# Nanobody mutations at the surface of HPr

The target is the phosphocarrier protein HPr from Bacillota.

Target sequence: MVEKNVTIKNETGLHARPAASLVQFVKKFDESIEIILDNKVADAKSIFNVMSLGISKGTEVTLRVDGENEEKTLEEVFNFIENLAD

Starting nanobody sequence: EVQLVESGGGLVQPGGSLRLSCAASGFTFSDYDLSWVRQAPGKGLEWIGRIDTGGRALYNPSLQSLVTISRDNSKNTLYLQMNSLRAEDTATYYCAREDVTEAYFRIYWGQGTTVTVSS

Every structure and binding effect described here is computed rather than measured.

## 1. A103->E

In the starting design, the first incumbent, CDR3 residue A103 only grazes target R17. True or false: A103->E is predicted to improve binding.

Result: False, the two designs are about level, and the incumbent stays. E103 rests against target R17, but bringing these opposite charges together yields no evident gain.

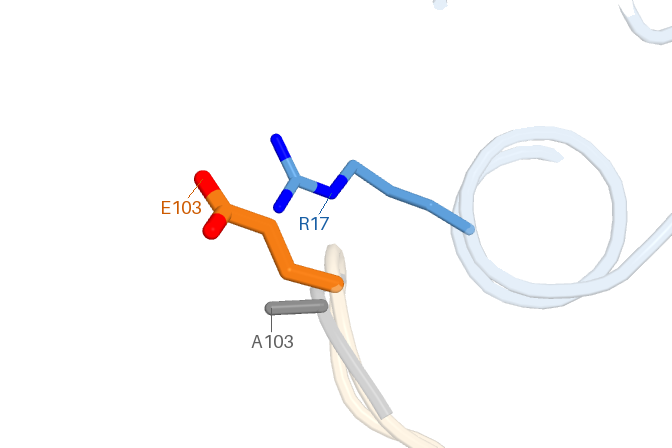
A103->E beside target R17, with the old side chain gray, the new one orange and target residues blue. Dashes in these pictures mark polar contacts in a single prediction; the text goes by what most predictions agree on, which may be fewer bonds.

## 2. V100->W

V100 in CDR3 sits against target A20, V23 and I47. Is V100->W expected to increase affinity?

Result: No, a decrease is expected. The tryptophan cannot be placed reliably; its large ring system probably exceeds the space available on this nonpolar helical patch.

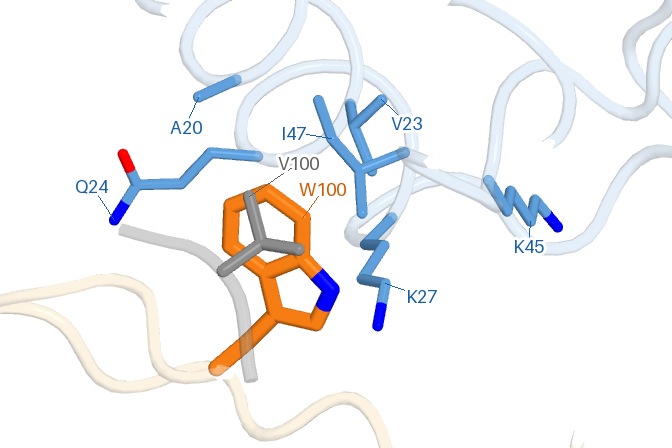
V100->W with target A20, V23, Q24, K27, K45 and I47.

## 3. E102->D

The backbone of CDR3 residue E102 hydrogen-bonds to target Q24. Does E102->D make a better, worse or equivalent predicted binder?

Result: A worse one, with an uncertain bound arrangement. Aspartate holds the same charge closer to the main chain, which may disturb the loop's shape.

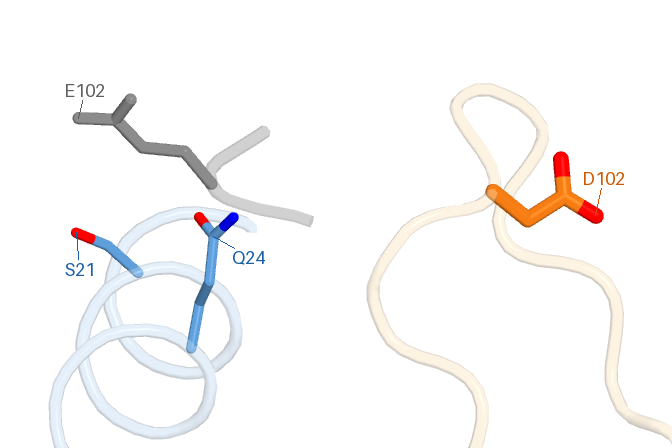
E102->D overlaid on the incumbent's pose, near target S21 and Q24.

## 4. E102->G + A103->E

In CDR3, E102 bonds through its backbone to target Q24, while A103 scarcely reaches target R17. Could E102->G + A103->E boost binding?

Result: Yes, predicted binding improves, and this design becomes the incumbent. G102 forms a backbone-to-backbone hydrogen bond with target S21, E103 lies against target R17, and binder V100 gains contact with target Q24. Since A103->E alone is neutral, glycine probably matters, alone or with E103, perhaps by letting the loop settle closer.

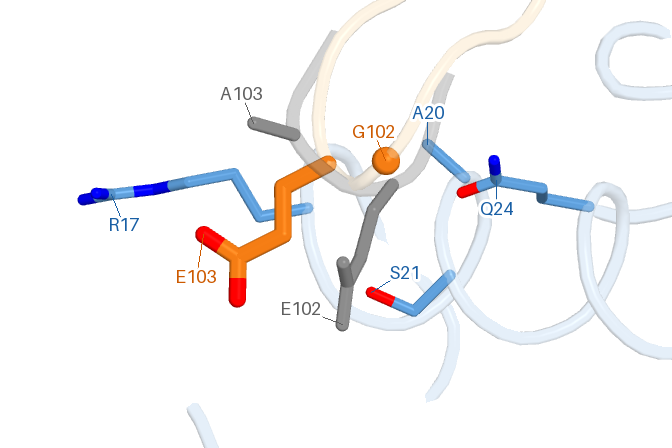
E102->G + A103->E with target R17, A20, S21 and Q24.

## 5. R50->W + L58->N

In CDR2, R50 forms a salt bridge with target D43 and lies against the like-charged target K45. Binder L58 also touches D43. Is the predicted effect of R50->W + L58->N on affinity enhancing, neutral or detrimental?

Result: Detrimental. Both new residues hydrogen-bond to target D43, and W50 contacts target K45. Binder D33 gains a salt bridge with target K27, while binder E98 loses its bond to the backbone of target F48. Giving up the charge pair with D43 may be the cost, though neither mutation is tested alone.

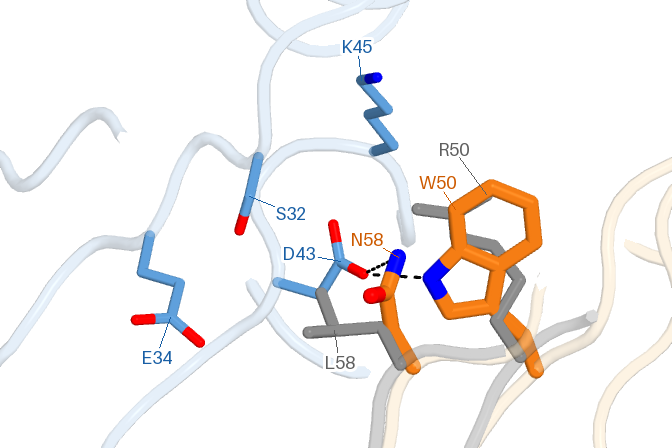
R50->W + L58->N with target S32, E34, D43 and K45.

## 6. R56->Y + V100->M

R56 in CDR2 brushes target D30, and V100 in CDR3 nestles among target A20, V23, Q24 and I47. True or false: the R56->Y + V100->M design is predicted to outperform the incumbent.

Result: False, it is predicted to bind far worse. Neither new residue has a dependable position. Methionine may be too long for the valine's site, but its effect cannot be separated from the loss of R56.

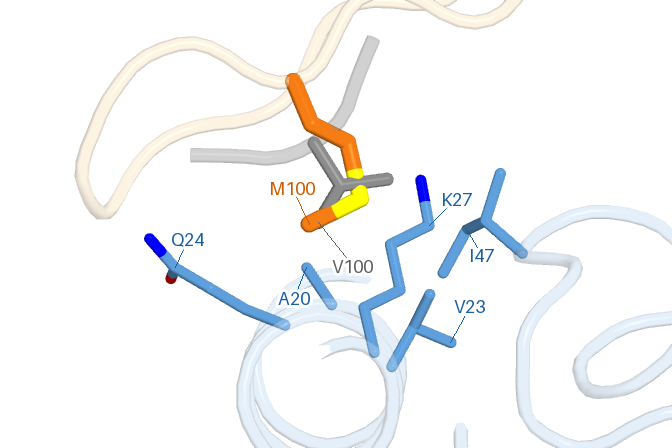
V100->M with target A20, V23, Q24, K27 and I47.

## 7. G102->L + E103->D

In CDR3, G102 shares a backbone hydrogen bond with target S21, and E103 touches target R17. Is G102->L + E103->D expected to raise affinity?

Result: No, affinity is expected to fall, and the new contacts are uncertain. Leucine may restrict the loop without adding useful packing, or the shorter aspartate may reach R17 less easily.

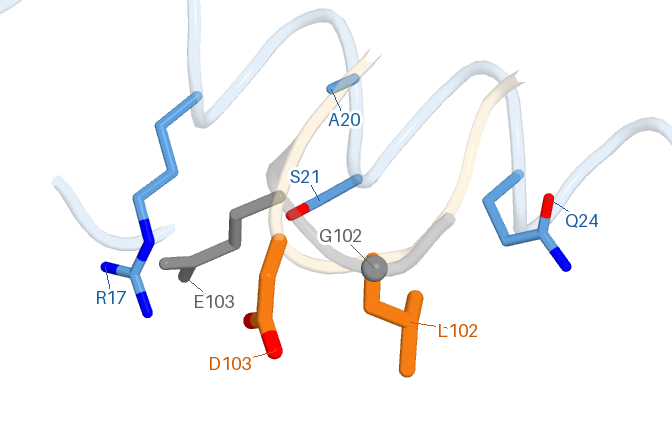
G102->L + E103->D with target R17, A20, S21 and Q24.

## 8. F105->I

The ring of CDR3 residue F105 lies against target A16, I47 and M51. Evaluate F105->I: is predicted binding better, worse or equivalent?

Result: Far worse, and no trustworthy bound structure emerges. Isoleucine is also hydrophobic, so this patch probably needs the reach and flat face of the ring.

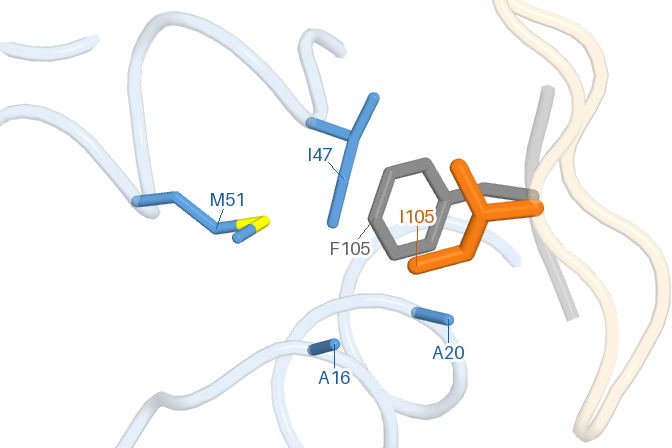
F105->I with target A16, A20, I47 and M51.

## 9. V100->L

Binder V100 contacts target A20, V23, Q24 and I47. Could V100->L strengthen binding?

Result: No, predicted binding drops sharply, and the leucine's placement is unresolved. Together with the tryptophan and methionine designs, this suggests a tight site that suits valine's short, beta-branched shape and has little room for even one more carbon.

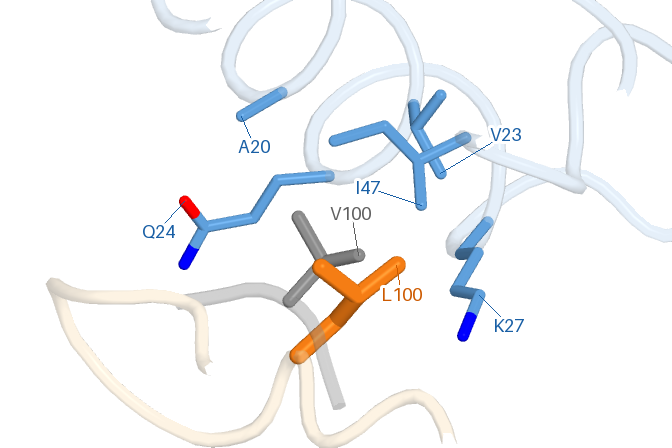
V100->L with target A20, V23, Q24, K27 and I47.

## 10. G102->Y

Binder G102 has no side chain and meets target S21 backbone to backbone. Classify the predicted effect of G102->Y on affinity: enhancing, neutral or detrimental?

Result: Enhancing, and the design takes over as incumbent. Y102 spreads across target S21, Q24 and F25, although binder E103 loses its packing against target R17. A broad aromatic side chain plausibly covers enough of this helix to repay the loss of glycine's flexibility.

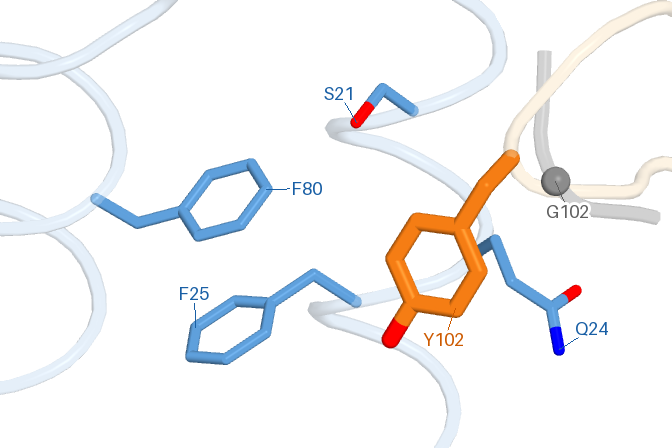
G102->Y with target S21, Q24, F25 and F80.

## 11. T101->I

T101 in CDR3 makes only glancing contact with target A20, S21 and Q24. True or false: the T101->I design is predicted to bind better than the incumbent.

Result: False, it falls far behind. I101 just skims target Q24, and neighboring binder Y102 loses its packing against target S21, Q24 and F25, though binder E103 regains target R17. Threonine may help hold the loop in the shape that presents the tyrosine.

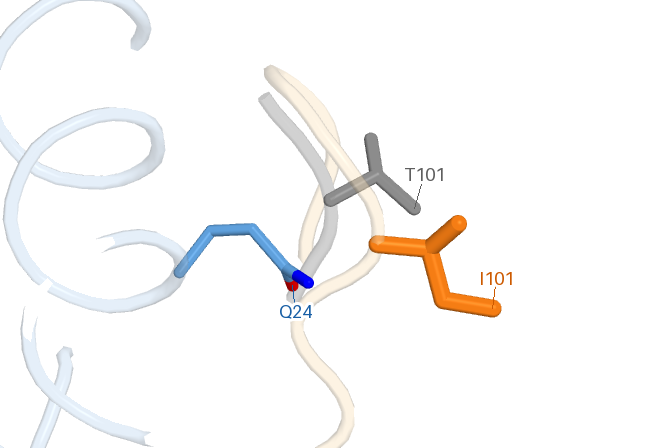
T101->I beside target Q24.

## 12. E98->R

E98 in CDR3 lies against target S46 and I47, hydrogen-bonding to S46 and to the backbone of target I47 and F48. Is E98->R expected to increase affinity?

Result: No, a large decrease is expected, with no reliable geometry for the arginine. A carboxylate accepts hydrogen bonds from backbone amides, a role that the longer, positively charged donor presumably cannot fill.

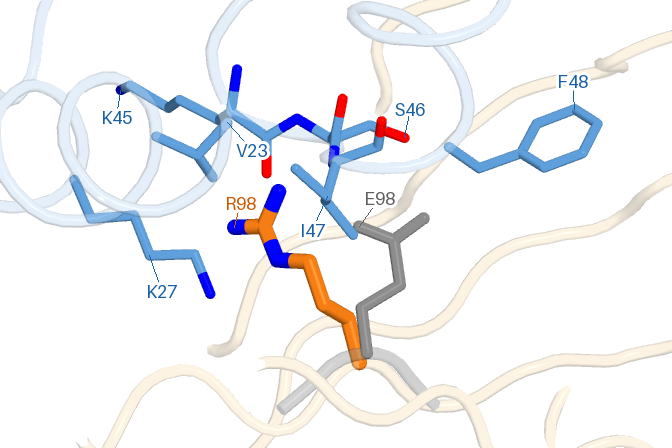
E98->R overlaid on the incumbent's pose, with target V23, K27, K45, S46, I47 and F48.

## 13. T101->E

Binder T101 lightly brushes target A20, S21 and Q24. Does T101->E give a better, worse or equivalent predicted binder?

Result: A far worse one, whose contacts are too uncertain to explain the loss. With both a nonpolar and a charged replacement faring badly, threonine's small size and hydroxyl may matter to the loop itself.

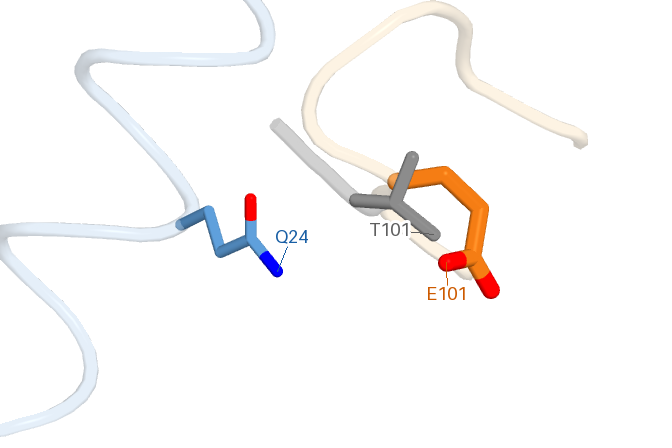
T101->E beside target Q24.

## 14. G54->R

G54 in CDR2 has no lasting contact with the target. Could G54->R boost binding?

Result: Yes, a gain is predicted, making this the incumbent. R54 only grazes target D30, but binder R56 now forms a salt bridge with it. The added positive charge may help draw CDR2 toward this acidic loop residue.

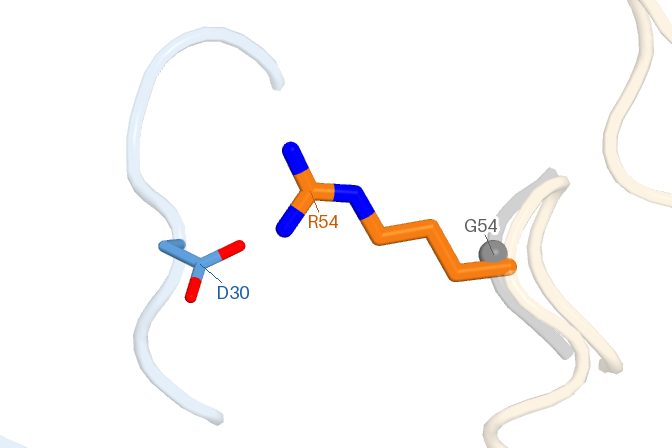
G54->R beside target D30.

## 15. R56->H + L58->H

In CDR2, R56 forms a salt bridge with target D30, and L58 rests against target D43. Is R56->H + L58->H enhancing, neutral or detrimental for predicted affinity?

Result: Enhancing, and both mutations join the incumbent. H56 has no persistent target contact and H58 hardly reaches D43, while binder framework residue W47 gains packing and a hydrogen bond with target S46. The histidines' own contacts do not explain the gain, which may reflect a small shift in how the binder sits.

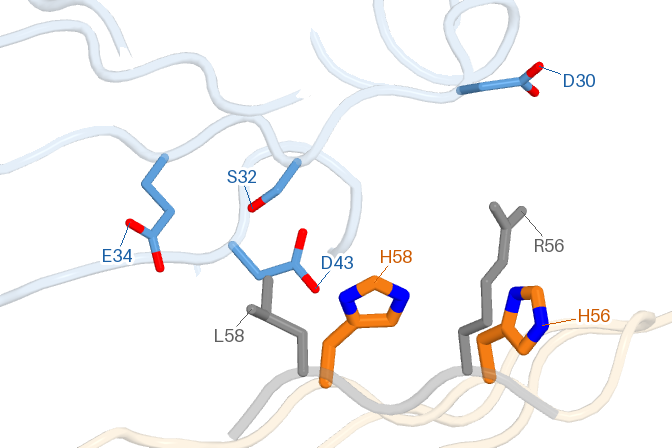
R56->H + L58->H with target D30, S32, E34 and D43.

## 16. Y102->H + Y104->F

In CDR3, Y102 covers target S21, Q24 and F25, while Y104 skims target A20. True or false: Y102->H + Y104->F is predicted to improve on the incumbent.

Result: False, predicted binding weakens. H102 only brushes target R17, S21 and Q24, and F104 keeps the faint contact with target A20. Binder E103 loses a salt bridge that it makes with target R17 in the incumbent, while binder D33 gains one with target K27. Reduced packing by the smaller ring at 102 is a plausible cause, but Y104->F may contribute.

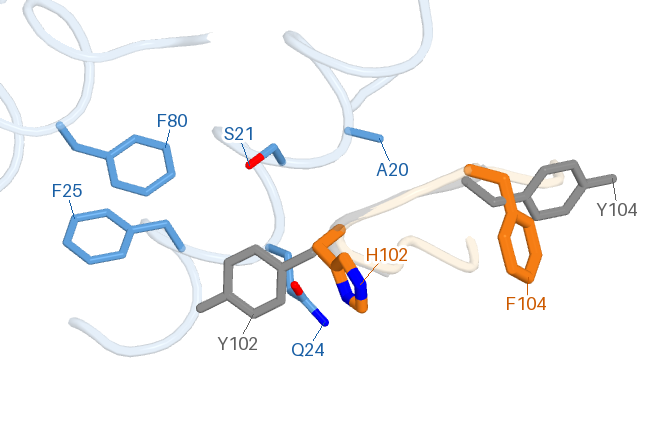
Y102->H + Y104->F with target A20, S21, Q24, F25 and F80.

## The best design and what HPr favors

Design 15 ranks highest, with a confidently modelled interface and far better predicted binding than the start. It carries G54->R + R56->H + L58->H + E102->Y + A103->E.

Final sequence: EVQLVESGGGLVQPGGSLRLSCAASGFTFSDYDLSWVRQAPGKGLEWIGRIDTRGHAHYNPSLQSLVTISRDNSKNTLYLQMNSLRAEDTATYYCAREDVTYEYFRIYWGQGTTVTVSS

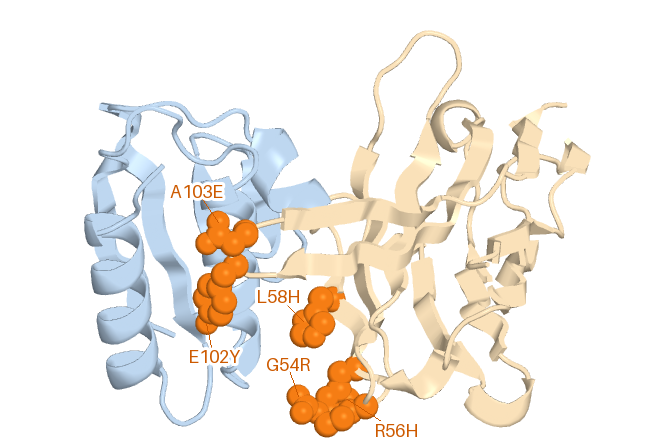
The final complex, with the target pale blue, the binder pale orange and side chains that differ from the start as orange spheres.

The predictions favor a hydrophobic core around target I47 and F48. Binder framework residues V37, L45, W47 and W109, with CDR3 residue I107, surround F48, though none of them is varied here. In CDR3, the preferred residues are a compact valine at 100, a phenylalanine at 105 against target A16, A20, I47 and M51, and a tyrosine at 102 across target S21, Q24 and F25. Threonine is favored at 101, apparently to support the loop.

Around that core, the predictions favor matched polar groups. Binder E98 hydrogen-bonds to target S46 and the adjoining backbone. In the final model, binder R50, R54 and E103 form salt bridges with target D43, D30 and R17, respectively, although E103 brings no gain when introduced alone.

The largest predicted losses argue against enlarging binder V100, trading the F105 ring for a branched side chain, reversing the charge of E98, or treating T101 as replaceable because it touches so little of the target.